# Substitutions in an antibody Fv against pertussis toxin subunit 5

The target is subunit 5 of pertussis toxin from Bordetella pertussis, part of the toxin's cell-binding B oligomer. The site is a patch of strands and adjoining loops with both charged and nonpolar side chains.

Target sequence: GLPTHLYKNFTVQELALKLKGKNQEFCLTAFMSGRSLVRACLSDAGHEHDTWFDTMLGFAISAYALKSRIALTVEDSPYPGTPGDLLELQICPLNGYCE

Starting Fv: VH: EVQLVESGGGLVQPGGSLRLSCAASGFTSKVLIMNWVRQAPGKGLEWVGEIINIFGTITTHYAESVKGRFTISRDDSKNSLYLQMNSLKTEDTAVYYCARDDVIFRNEGQPKPPPPPWGQGTTVTVSS VL: DIVMTQTPLSLSVTPGQPASISCKSSQSLLLYEGYASLNWVLQKPGQSPQRLIYEVSNRFSGVPDRFSGSGSGTDFTLKISRVEAEDVGVYYCMQTLRGTTFGQGTKLEIK

The predicted pose of the binder on its target:
Amino acid sequence: GLPTHLYKNFTVQELALKLKGKNQEFCLTAFMSGRSLVRACLSDAGHEHDTWFDTMLGFAISAYALKSRIALTVEDSPYPGTPGDLLELQICPLNGYCE
Amino acid sequence: EVQLVESGGGLVQPGGSLRLSCAASGFTSKVLIMNWVRQAPGKGLEWVGEIINIFGTITTHYAESVKGRFTISRDDSKNSLYLQMNSLKTEDTAVYYCARDDVIFRNEGQPKPPPPPWGQGTTVTVSS
Amino acid sequence: DIVMTQTPLSLSVTPGQPASISCKSSQSLLLYEGYASLNWVLQKPGQSPQRLIYEVSNRFSGVPDRFSGSGSGTDFTLKISRVEAEDVGVYYCMQTLRGTTFGQGTKLEIK
């Protein structure tokens, strides 16, 4: 499969929800000092019968609203310059850091 | 192709003021890191200050030698960056460059990025 | 705050020979996951500065692969494996962790 990476202690700067064809997709852009950005998206394709998409969106909205640090696991895109696939999302301890 | 063009340099007396401009072409961004860097005649590069915009959160930072005298601002409608220089001293004599810096997208595999641009410089001379 | 110290301040090199420039920071430049905010800049005679390397070892596009960077937290090195006439100019290391600070510059000349 494509490489996956864990990114710790970023903050969500922008969160967008849109239709991509017949599927919903949300994307987040997260920033960490030192000029680092990560962009990652999640589609509801393949999750029509579970709550995964809604649960992850809820985590992302909460992280954005709370201004919390997050850790995220992303599968790289095969296409340069495109967001990766969001696989995991953790909200770090309040006023703290993910280890 | 992003180009940066500085203007507004000239001769000014000590204690005077001058405003430099840096016109950008071919870009707009919610993520923008811009710097002013100066070079006195025959000397090395010296950072003057930066303005950082990350999705609407704007911060500025200045070198100690200019703090309180110089102010960096921007006008997005004109794609322009400004350096307001007050209380000028003879040691402020230099060529002033504007320079862009870029954020690093950690998870978007790119071919090697192009070097962020520097302007050609505008000369400021502070003397009687 | 962060002082950048370069050695040597001047180099004279026979074409085709290697060159090495050292840069030391007064504080660690480490960022997230071990990245360091250390850059190399070249100013050719009569030109504006241009970026060569970001985050210690990553070349910008158009920068020849004879340029390489290495280092750790406070000690960094720029190497040119085979110096060419077009490489003349002044090389600066540059930190971007807190504000920006340049080294004094290293003038590279052809012998």

Binder residues are marked heavy or light and numbered sequentially along each chain, not by an antibody scheme; unmarked residues belong to the target. The structures and binding effects here, however plausible, are computed rather than measured.

## Heavy D101E + light S37A

Heavy D101 in CDR-H3 forms a salt bridge with R35, while light S37 in CDR-L1 has no stable target contact. The pair is predicted to compromise affinity severely, so the starting Fv remains the working design.

Heavy E101 keeps the bridge and lies against R35, light A37 grazes G34, and heavy V103 loses its contact with R35. The longer acid may disturb the fit around this arginine, though neither substitution is tested alone.

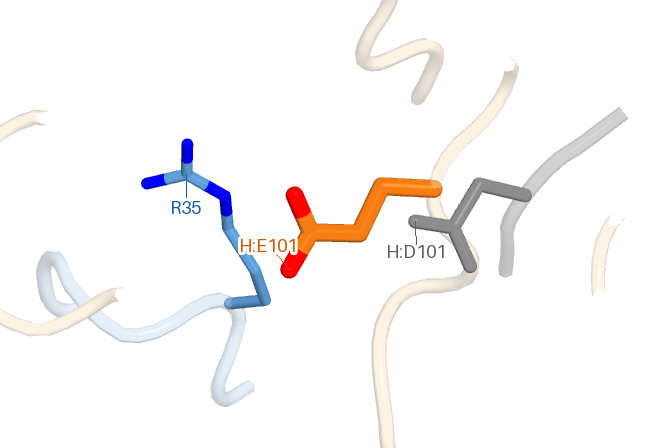
Heavy D101E beside R35, with the old side chain in gray, the new one in orange and target residues in blue. Dashes in these pictures mark polar contacts in a single prediction; the discussion ignores those that don't recur across predictions.

## Heavy D101E + heavy N107Y

Heavy D101 pairs with R35; heavy N107, also in CDR-H3, rests against Y7 and V38 and hydrogen-bonds to the R39 backbone. With these substitutions, the binder is expected to bind less tightly, and both are dropped.

Heavy E101 again holds R35, but heavy Y107 lies against R39, G81, T82 and P83. The pose shifts, heavy K30 loses its salt bridge to E14, and heavy E108 nears the like-charged D76. The ring may be too large for the asparagine's place.

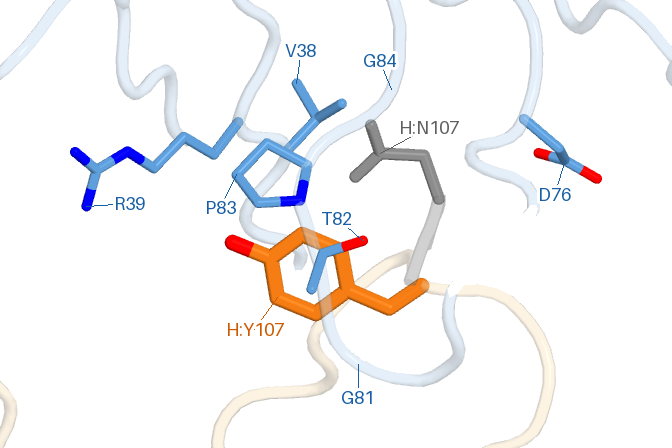
Heavy N107Y with V38, R39, D76 and G81 through G84.

## Light G34E

Light G34 in CDR-L1 makes no lasting contact with the target. With glutamate here, the modelled binder grips about the same, and the working design stands.

Light E34 only brushes K8. Opposite charges that meet so loosely probably offer little over their interactions with water.

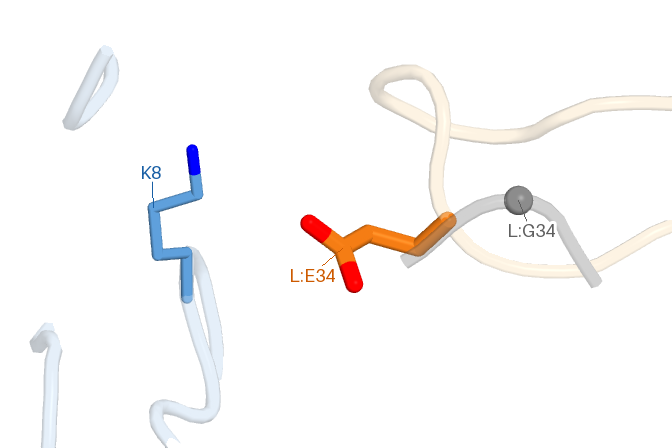
Light G34E near K8, with the old binder laid onto the new pose.

## Heavy K30R + heavy N107G

Heavy K30 in CDR-H1 bridges to E14, and heavy N107 contacts Y7, V38 and the R39 backbone. Computed for this pair: tighter binding. It becomes the working design.

Heavy R30 preserves the salt bridge. The heavy G107 backbone hydrogen-bonds to Y7 and the S77 backbone, and heavy G109 gains a backbone bond with Y79. Having no side chain, glycine may let CDR-H3 settle along this target loop, although the arginine could also contribute.

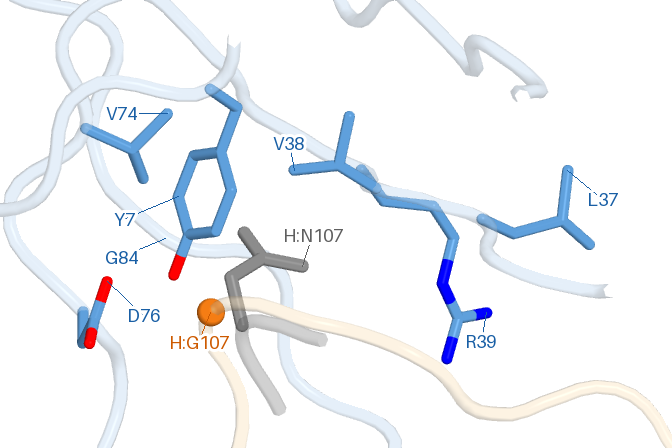
Heavy N107G among Y7, L37, V38, R39 and D76.

## Heavy F105Y + heavy R106K

In CDR-H3, heavy F105 lies against L37 and R39. Heavy R106 touches Y7 and S36, hydrogen-bonds to S36 and pairs backbones with L37. If tested, this design should come out level with the working design, so it is not kept.

Heavy Y105 has the same partners, and heavy K106 keeps all but the S36 hydrogen bond. These conservative changes seem to preserve what matters locally.

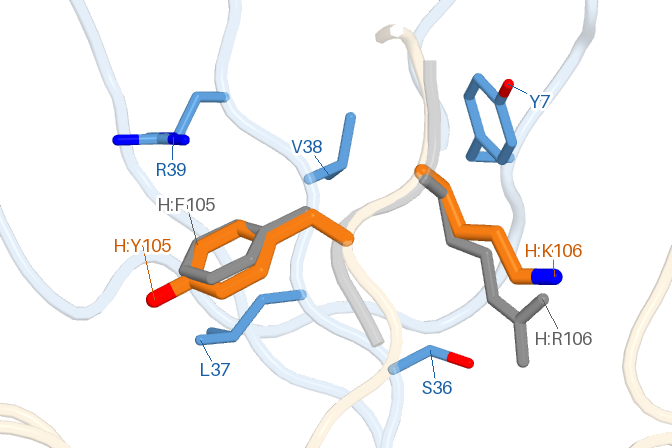
Heavy F105Y + heavy R106K with Y7 and S36 through R39.

## Light Y32E

In the working design, light Y32 of CDR-L1 leans on N9. The substitution is predicted to be a wash and is left out.

Light E32 touches N9 and M32 but forms no salt bridge. Tolerance of such different chemistry suggests that little depends on this ring.

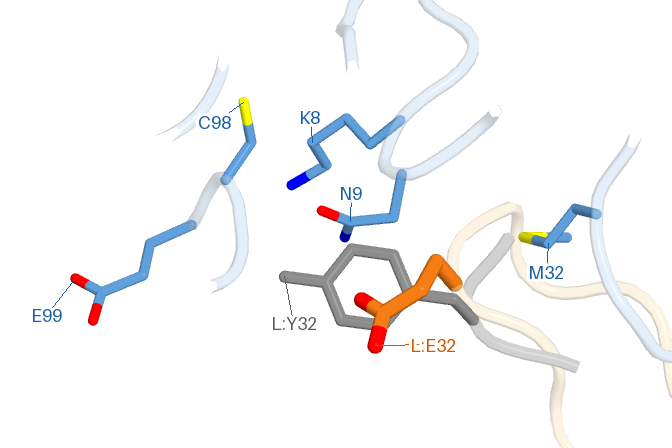
Light Y32E with K8, N9, M32, C98 and E99.

## Heavy I104W + heavy E108Y

In CDR-H3, heavy I104 makes backbone hydrogen bonds with R35 and L37. Heavy E108 forms a salt bridge with R39, bonds to the G81 backbone and touches G81 through P83. The pair sharply compromises predicted affinity and is discarded.

Heavy W104 retains the backbone bonds, but heavy Y108 gives up R39 for D76, P78 and P80. The pose moves, and hydrogen bonds to S36 and Y7 disappear. Losing the charge pair is a plausible cause, though the tryptophan's bulk may share the blame.

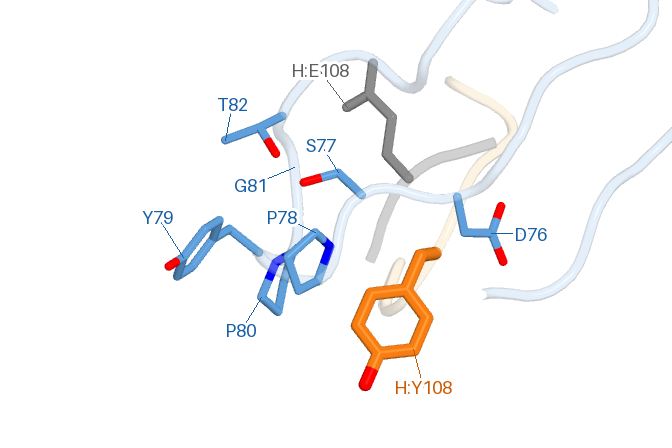
Heavy E108Y beside D76 through T82.

## Heavy G109V + light T96D

Heavy G109 in CDR-H3 pairs its backbone with S77 and Y79; light T96 in CDR-L3 skims G34 and R35. With both replaced, the binder is expected to bind far less tightly, and the working design is unchanged.

Heavy V109 instead meets P80 and bonds to G81, while heavy G107 loses its bond to S77 and heavy E108 its bond to G81. Light D96 stays peripheral. The branched valine probably upsets the backbone pairing, but the added charge cannot be excluded.

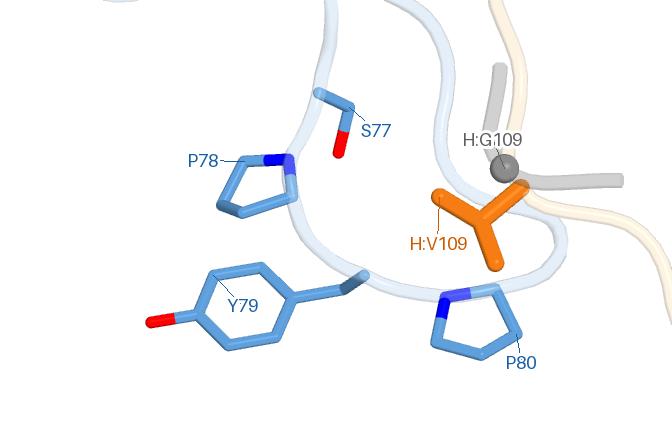
Heavy G109V with S77, P78, Y79 and P80.

## Heavy G107M + light L97I

Heavy G107 bonds through its backbone to Y7 and S77, and light L97 in CDR-L3 just reaches G34. With these substitutions, the modelled binder grips much worse, so neither is retained.

Heavy M107 trades those bonds for contact with G81 and T82, while light I97 gains a backbone bond to S33. Heavy E108 loses its R39 bridge and approaches D76. As with tyrosine, a large side chain at heavy 107 appears to push the neighbouring acid toward a like charge.

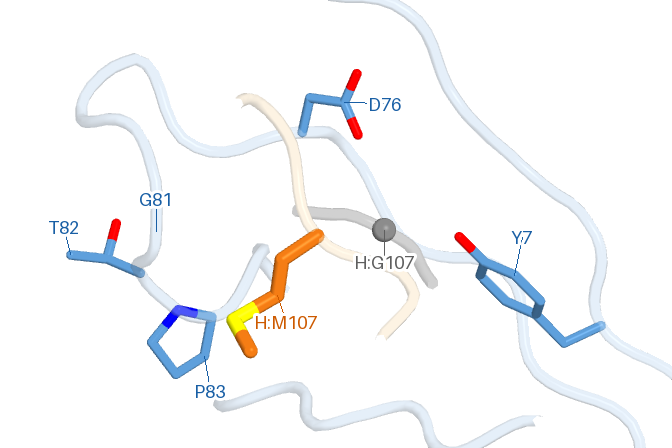
Heavy G107M with Y7, D76, G81, T82 and P83.

## Heavy I33Y

Heavy I33 in CDR-H1 sits against R35. Computed for tyrosine: essentially unaltered binding. The isoleucine stays.

Heavy Y33 also sits against R35 and adds no hydrogen bond to the target, so either side chain seems to cover the arginine adequately.

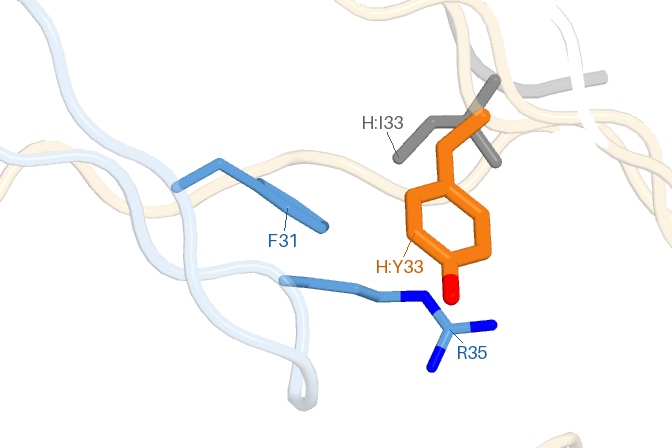
Heavy I33Y with F31 and R35.

## Heavy F55L + heavy R106H

Heavy F55 in CDR-H2 contacts Q13, E14 and T29, and heavy R106 engages Y7, S36 and the L37 backbone. This design is predicted to come out slightly ahead of the working design, and replaces it.

Heavy L55 keeps E14 and T29, and heavy H106 reproduces the arginine's contacts, including the S36 hydrogen bond. Light Y32 gains contact with Y7, and light L97 a backbone bond to S33. The local contacts do not clearly explain the small gain.

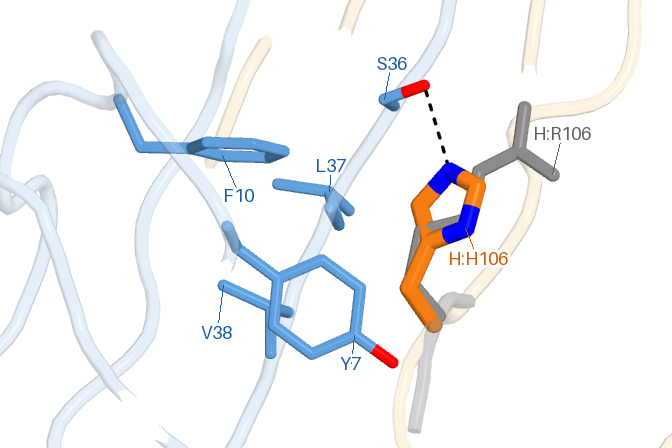
Heavy R106H with Y7, F10, S36, L37 and V38.

## Heavy G107N + heavy G109P

Both glycines bond through their backbones, heavy G107 to Y7 and S77 and heavy G109 to S77 and Y79. The pair is predicted to be a large setback and is not carried forward.

Heavy N107 recovers its starting contacts, touches D76 and keeps the S77 bond. Heavy P109 lies along P78 through P80 without the glycine's hydrogen bonds, and heavy H106 loses Y7 and S36. Proline's rigidity and missing amide hydrogen may break the pairing, and the asparagine may add to the cost.

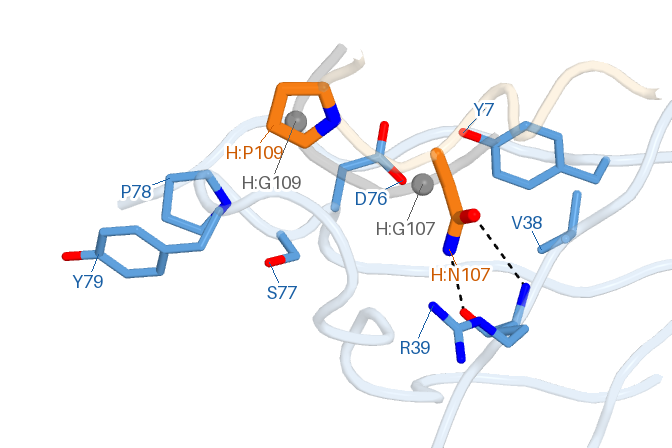
Heavy G107N + heavy G109P with Y7, V38, R39 and D76 through Y79.

## Light R98T

Light R98 in CDR-L3 has no persistent target contact. The substitution compromises predicted affinity, and the arginine stays.

Light T98 has no such contact either, yet heavy V31 loses L37, heavy I54 loses Q13 and light L31 loses M32. Direct contacts cannot explain this; the arginine may help position the binding loops.

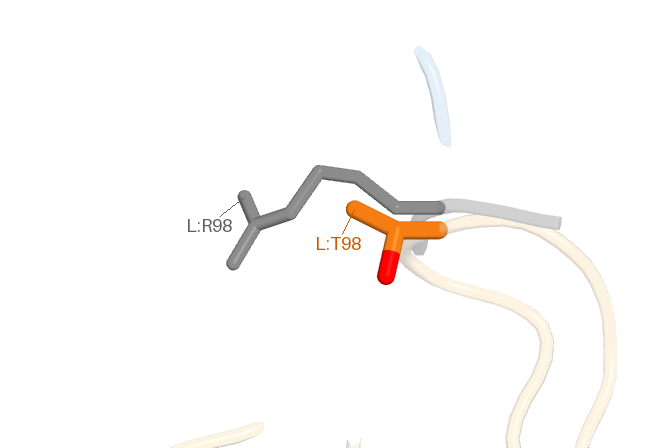
Light R98T, with no target residue close enough to be drawn.

## Heavy F105W

Heavy F105 rests on L37 and R39. With tryptophan, the binder is expected to bind more tightly, and the substitution joins the working design.

Heavy W105 keeps both partners and also reaches T29. The larger ring probably covers more of the strand surface, outweighing the loss of heavy L55's contact with E14 and light L97's bond to S33.

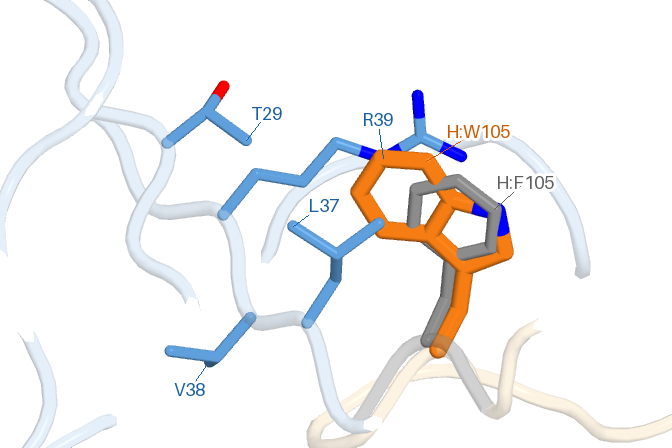
Heavy F105W with T29, L37, V38 and R39.

## Heavy K30R + F55L + F105W + R106H + N107G

The best design overall carries these heavy-chain substitutions and the original light chain. It is predicted to bind far better than the starting Fv, and its interface is modelled with confidence.

Final Fv: VH: EVQLVESGGGLVQPGGSLRLSCAASGFTSRVLIMNWVRQAPGKGLEWVGEIINILGTITTHYAESVKGRFTISRDDSKNSLYLQMNSLKTEDTAVYYCARDDVIWHGEGQPKPPPPPWGQGTTVTVSS VL: DIVMTQTPLSLSVTPGQPASISCKSSQSLLLYEGYASLNWVLQKPGQSPQRLIYEVSNRFSGVPDRFSGSGSGTDFTLKISRVEAEDVGVYYCMQTLRGTTFGQGTKLEIK

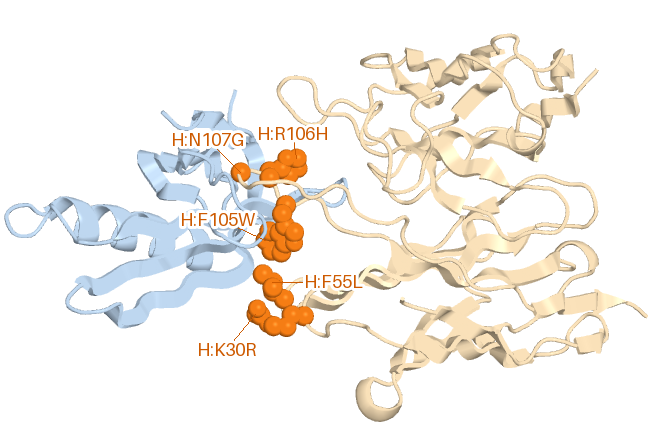
The whole final complex, with the target in pale blue, the binder in pale orange and side chains that differ from the start as orange spheres.

## What this target wants from a binder

The predictions favor a CDR-H3 that binds extensively through its backbone: heavy 104 and 106 along R35 and L37, and glycines at heavy 107 and 109 along S77 and Y79. Bulk is welcome at heavy 105, where tryptophan spans T29, L37 and R39 and gives the only gain traced to a single substitution.

The favored designs also match the target's charges, with a base at heavy 30 for E14, heavy E50 and heavy D101 for R35, and heavy E108 for R39. There is latitude at heavy 33 (isoleucine or tyrosine), heavy 55 (leucine or phenylalanine), heavy 106 (histidine, arginine or lysine) and light 32 and 34.

The predictions argue against replacing light R98, despite its lack of stable target contact. On the less certain evidence of paired substitutions, they also disfavor lengthening heavy D101, putting aromatics at heavy 104 and 108 together, and adding side chains at heavy 107 or 109.